Mutating a minibinder against an anti-sigma factor antagonist

The target is an anti-sigma factor antagonist from Flavobacteriia, or possibly one domain of that protein. Its site is mostly helical. A nonpolar surface formed by L61, I65, L90, I93, L96 and I99 is bordered by polar S58, N62 and S94 and basic R66 and R70.

Target sequence: MSFKFEITNNASALIFSIGGKINSSEDTEGLLTQLERELKNQKKQFLFEVSNLEYITSTGLNFFIRSLTRIRNAGGELVVCNMHGTVEKLFKISKLNEIFIICPTVEEGLIKINAQQA

Starting binder, 66 residues in three helices: SEEEIKKEVKKLFAEIFEKIVEKSGLSPDEKAEFKEFFKSFPKDVIKDTPPEEALTIARLFLSALN

This is the structural model for those sequences.
Amino acid sequence: MSFKFEITNNASALIFSIGGKINSSEDTEGLLTQLERELKNQKKQFLFEVSNLEYITSTGLNFFIRSLTRIRNAGGELVVCNMHGTVEKLFKISKLNEIFIICPTVEEGLIKINAQQA
Amino acid sequence: SEEEIKKEVKKLFAEIFEKIVEKSGLSPDEKAEFKEFFKSFPKDVIKDTPPEEALTIARLFLSALN
Repeated sequence: MSFKFEITNNASALIFSIGGKINSSEDTEGLLTQLERELKNQKKQFLFEVSNLEYITSTGLNFFIRSLTRIRNAGGELVVCNMHGTVEKLFKISKLNEIFIICPTVEEGLIKINAQQA
Repeated sequence: SEEEIKKEVKKLFAEIFEKIVEKSGLSPDEKAEFKEFFKSFPKDVIKDTPPEEALTIARLFLSALN
């Protein structure tokens, strides 16, 4: 399954639905460009929905970390939802699950990201 | 300079890898499974990421392991 992403605007957050496989920096370059565009438009609350994300390389991991740092540097927050399989295992063994806010569902992620604003 | 930053990034990722092995409690099978992934990660960060951003990433990653 090839790399895909879609963006949905929710009242609480901008939701990036990311699926397929991240194999190279070219896969994620469009996503990072869109993310920067949204940050310049003063968006601060982001949610990555990754239920269909099957696989990432080290380049894909770098993409997640770059997204987090860029969002936080702009004063925002990122929540990752529906992480599973090999991707979830990778975050746990690297202790990145302690840096990222990870929730089992989008509903819980939206609750969490709204609590950050309160 | 850019070269000095890349050198520091490589140094930090070497420390990050050692701490992952030390702190994660990996089984022998898990070590083998992820060894190649984490050996390639510093090269990919340096290749794909502006040097100053790569340094920020390395420092954040290391802070989680301390």

All structures and binding effects here are computed, and only experiments could confirm them. Each variant is made from, and compared with, the template, meaning the best design so far. Mutations are always in the binder.

1. What does F61S do in helix 3? Result: The variant ranks far lower. Binder F61 lies against target I65, S94 and L96, whereas with serine the model finds no reliable pose. A small hydroxyl probably cannot replace the ring's nonpolar surface.

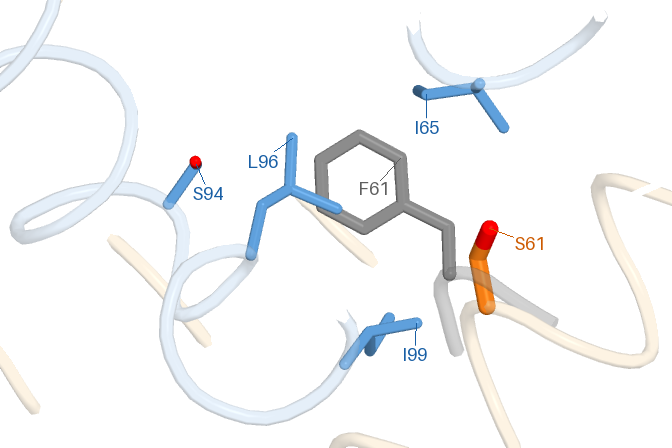
F61S, laid onto the earlier design's pose, near target I65, S94, L96 and I99, with the old side chain gray, the new one orange and target residues blue. Only one of the repeated predictions is pictured each time, with dashes for its possible hydrogen bonds; the text goes by what most predictions agree on, which may be fewer bonds.

2. How does I20L fare in helix 1? Result: The ranking is essentially unchanged, and the template stays. Leucine meets target S94 as isoleucine does, although binder F61 loses touch with target I65. The two side chains share size and hydrophobicity, which may explain the tolerance.

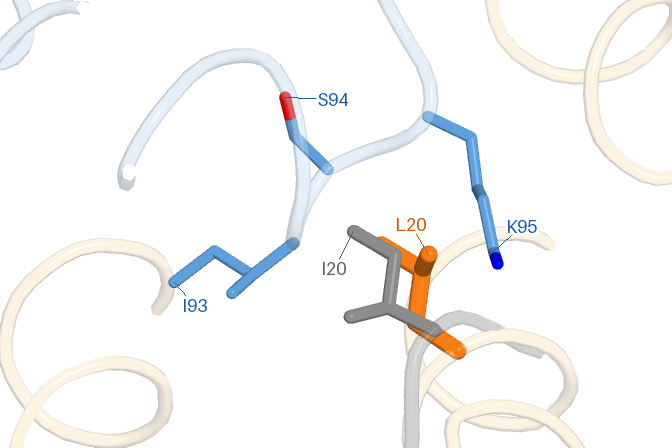
I20L beside target I93, S94 and K95.

3. What happens with P42A and D44L together in helix 2? Result: This variant ranks higher and becomes the template. Binder position 42 has no consistent target contact either way. L44 trades aspartate's hydrogen bond to target S58 for packing against S58 and T59. Binder F41 gains a backbone hydrogen bond to S58, while binder F34 loses target K89 and binder F38 loses target L90 and S94. Removing proline may regularize the helix, and leucine may cover the site's edge better, but neither mutation is tested alone.

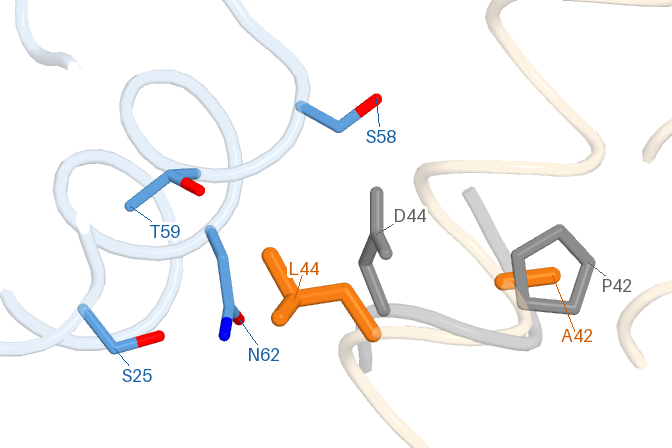
D44L and P42A, with target S25, S58, T59 and N62.

4. What comes of pairing L26F, in a loop, with E30D in helix 2? Result: By the model, the pair is less likely to bind. Phenylalanine keeps leucine's contact with target I93, but the template's salt bridge from E30 to target K89 disappears. Aspartate may be too short to reach, though the bulkier ring could also be responsible.

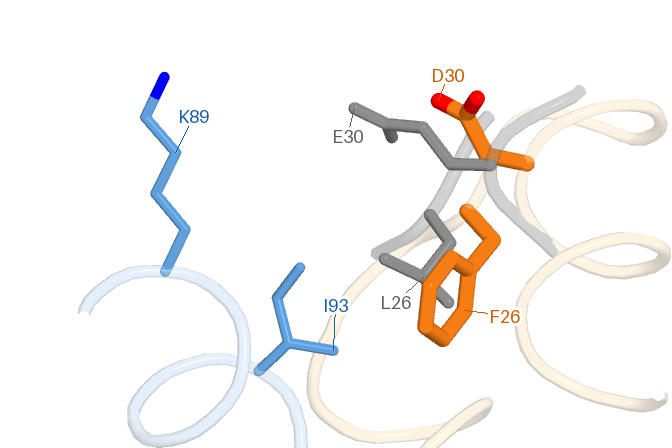
L26F and E30D near target K89 and I93.

5. How does T49L affect the loop before helix 3? Result: It ranks far below the template. Threonine rests against target R66, and leucine leaves the complex without a dependable pose. There may be too little room here for a longer side chain.

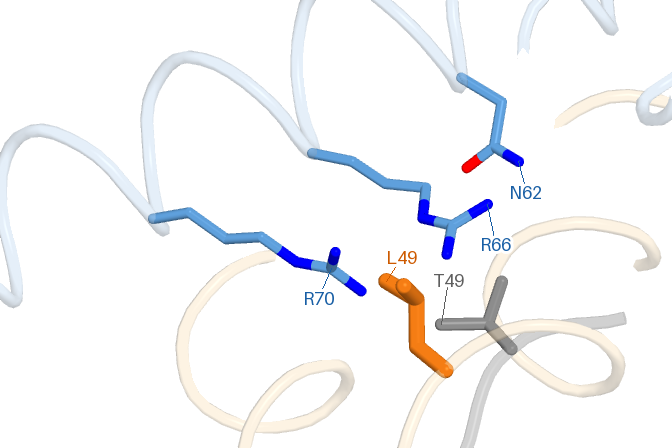
T49L with target N62, R66 and R70.

6. What about F61G in helix 3? Result: The model makes binding much less likely. The ring's contacts with target I65, S94 and L96 give way to a faint touch on I99. As with serine, lost nonpolar bulk is the likely cause, and glycine may also loosen the helix.

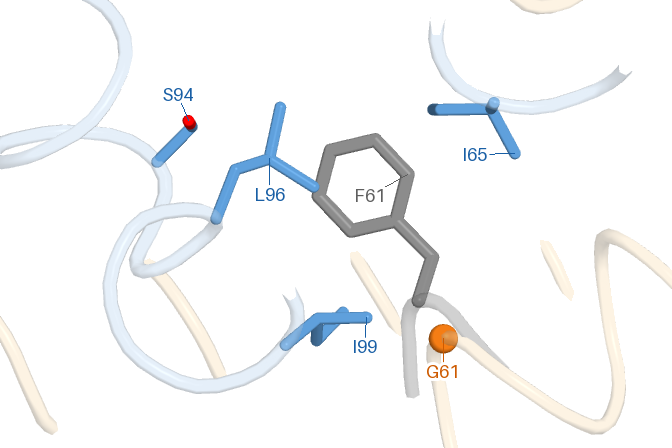
F61G with target I65, S94, L96 and I99.

7. Where does F37H, in helix 2, rank? Result: Far lower than the template. Binder F37 nestles among target T57, S58, L61 and L90, with a backbone hydrogen bond to S58. The histidine variant has no convincing placement, suggesting that a smaller, polar ring suits the two leucines poorly.

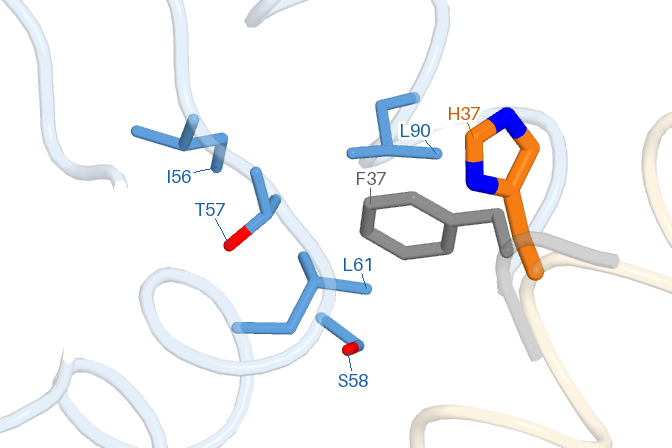
F37H among target I56, T57, S58, L61 and L90.

8. What is the effect of F41I in the same helix? Result: The variant is far less likely to bind, by the model. Binder F41 spans target S58, L61, N62 and I65, but isoleucine yields no trustworthy pose. Hydrophobicity alone seems insufficient, and the flat ring's shape probably matters.

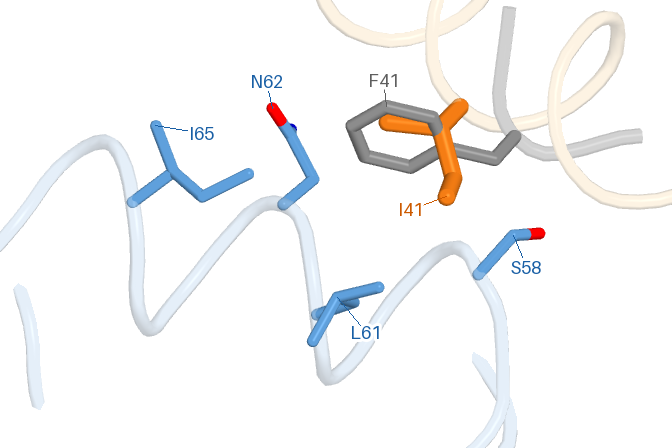
F41I facing target S58, L61, N62 and I65.

9. How does I57E do in helix 3? Result: It drops far down the ranking. Isoleucine contacts target I65 and R66, while glutamate leaves the pose uncertain. Despite the nearby arginine, burying a charge against I65 is presumably costly.

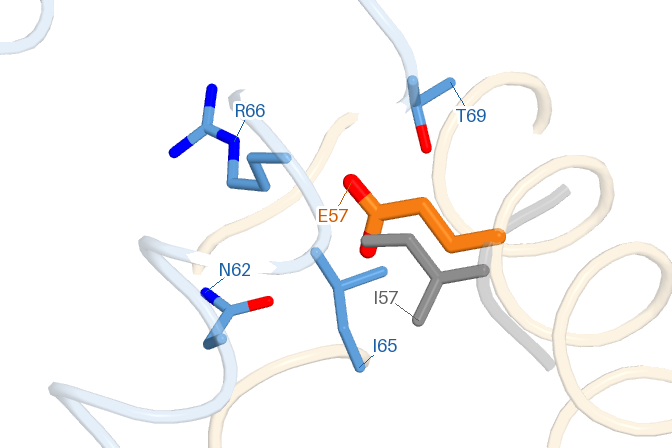
I57E near target N62, I65, R66 and T69.

10. What follows from L60H, one turn along? Result: Binding becomes much less likely in the model. Leucine sits against target I99, whereas histidine only grazes target T69. Binder V45 gains contact with target N62, but binder T49 and E53 stop packing against target R66. The polar ring appears to be a poor partner for I99.

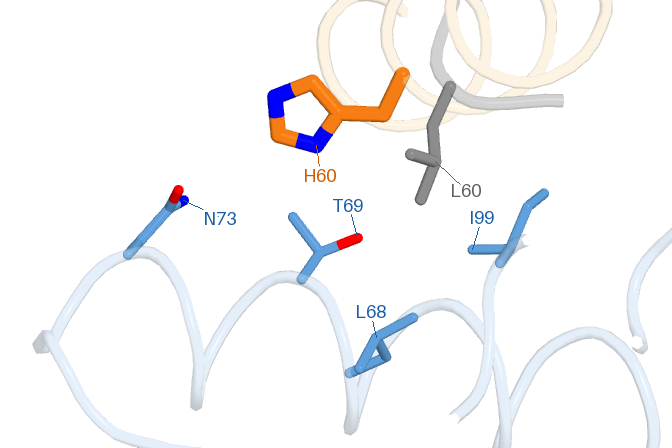
L60H with target L68, T69, N73 and I99.

11. How do F41W in helix 2 and I57V in helix 3 fare together? Result: The pair ranks far lower. Both original residues touch target I65, and the variant cannot be placed with confidence. Tryptophan may crowd the site, or valine may leave a gap; their effects cannot be separated.

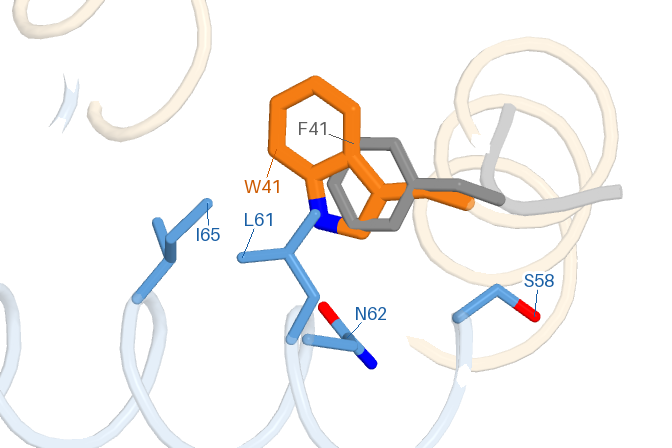
F41W with target S58, L61, N62 and I65.

12. What does I20F do in helix 1? Result: This variant falls far below the template. There, isoleucine touches target I93 and S94, but phenylalanine keeps only I93. Also lost are binder E30's salt bridge to target K89, binder F34's contact with target L90 and binder F41's hydrogen bond to target S58. Since leucine is tolerated, the ring may simply be too bulky.

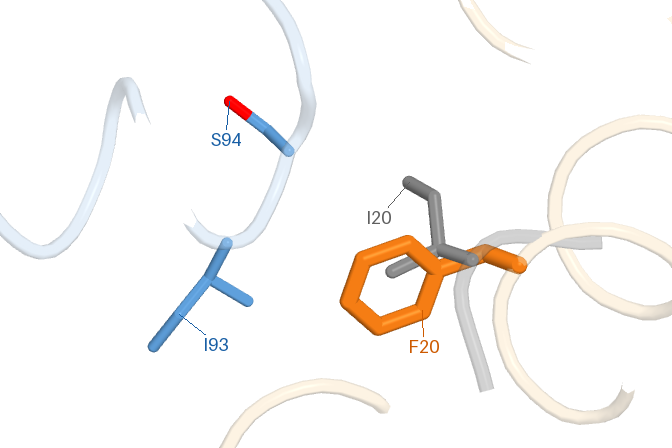
I20F beside target I93 and S94.

13. What happens when S24D in helix 1 joins E53S in helix 3? Result: The model rates binding far less likely. Binder S24 only brushes target I93, while binder E53 forms salt bridges with target R66 and R70. No reliable pose remains. Losing those charge pairs is a plausible cause, but so is placing an acid beside I93.

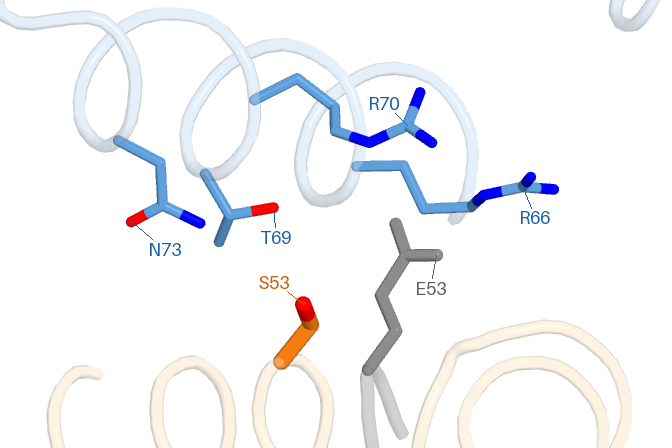
E53S with target R66, T69, R70 and N73.

14. How does I20Q in helix 1 combine with A64K in helix 3? Result: The combination ranks much lower. Glutamine leaves target I93 and S94 for K95, and lysine contacts target E98 and I99 where alanine meets K95 and I99. Binder F38 regains target L90 and S94, but binder T49 loses target R66 and binder F61 loses S94. Either polar replacement could be spoiling a nonpolar fit.

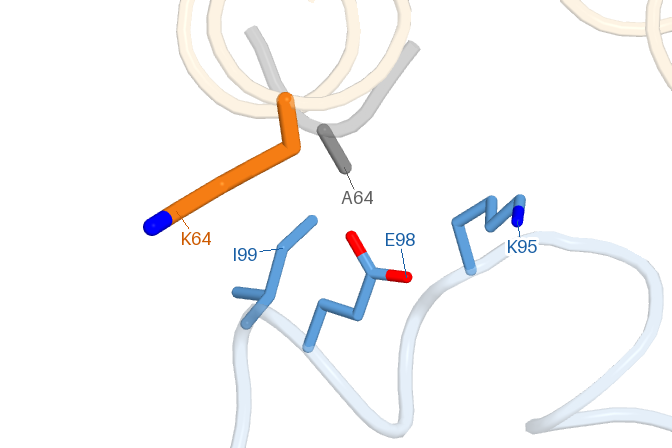
A64K near target K95, E98 and I99.

15. What does T49G do in the loop before helix 3? Result: It ranks higher and is the new template. Glycine scarcely reaches target R66, which threonine rests against. Binder D48 gains a hydrogen bond to target N62, and binder E53 shifts its packing from R66 to target T69 and R70. Binder E30's bridge to target K89 and binder F61's contact with target I65 disappear. Given the outcome with leucine, a small, flexible residue may let its neighbors settle better.

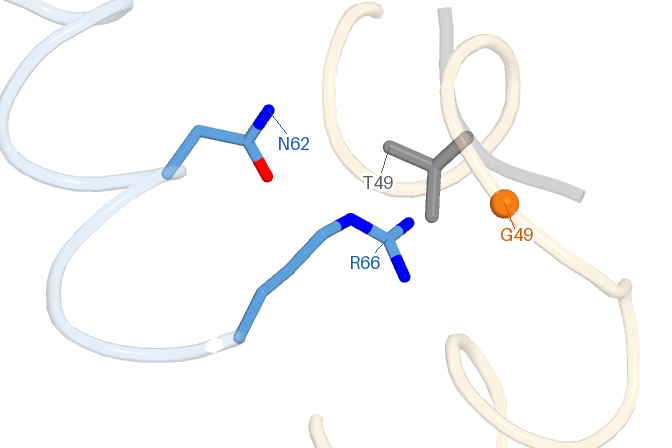
T49G near target N62 and R66.

16. What comes of F37M in helix 2 with G49L in the loop? Result: The variant is much less likely to bind, by the model. Methionine keeps contact with target S58 and L61 but loses T57, L90 and the backbone hydrogen bond, while leucine presses on target R66. The pose shifts, separating binder I20 from target I93 and binder F34 from target L90, and breaking binder F41's hydrogen bond to S58. Leucine at 49 also fares badly alone, so methionine's share is unclear.

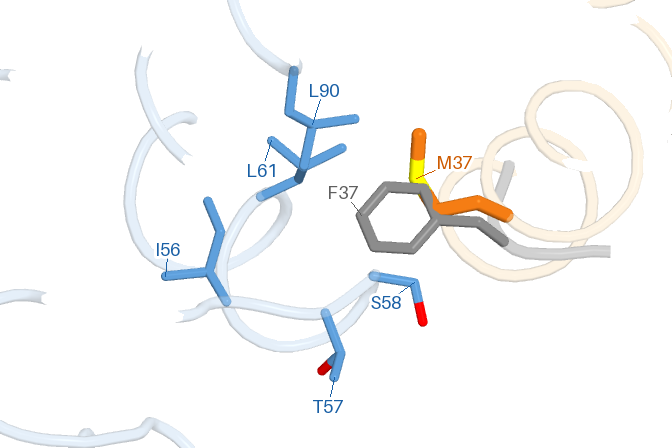
F37M among target I56, T57, S58, L61 and L90.

The best design overall is variant 15, carrying P42A, D44L and T49G. It ranks far higher than the starting binder, and its predicted interface is confident.

Final sequence: SEEEIKKEVKKLFAEIFEKIVEKSGLSPDEKAEFKEFFKSFAKLVIKDGPPEEALTIARLFLSALN

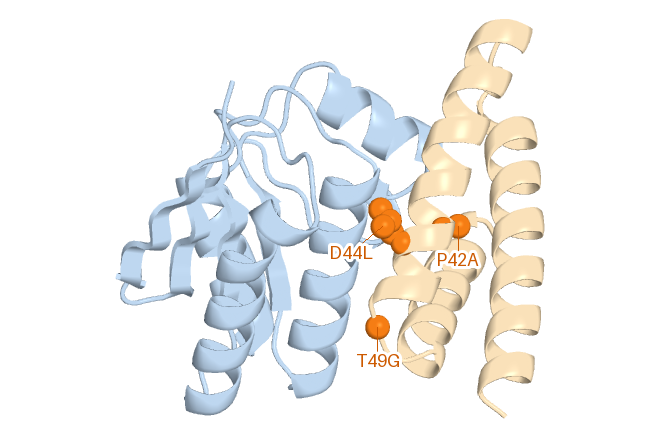
The final complex, with the target pale blue, the binder pale orange and side chains that differ from the start shown as orange spheres.

For this target, the predictions favor a nonpolar center built on three binder phenylalanines: F37 against target L61 and L90, F41 against L61 and I65, and F61 against L96 and I99. Aliphatic side chains complete it, with binder I57 on target I65, binder L60 on target I99, and isoleucine or leucine at binder position 20 by target S94.

At the edges, the best-ranked design has glycine at 49, A42 together with L44, and two acids: D48 hydrogen-bonding to target N62, and E53 pairing with target R66 and R70. The predictions argue against shrinking F61, swapping F41 for isoleucine, putting polar or charged residues at 37, 57 or 60, and adding bulk at 20 or 49.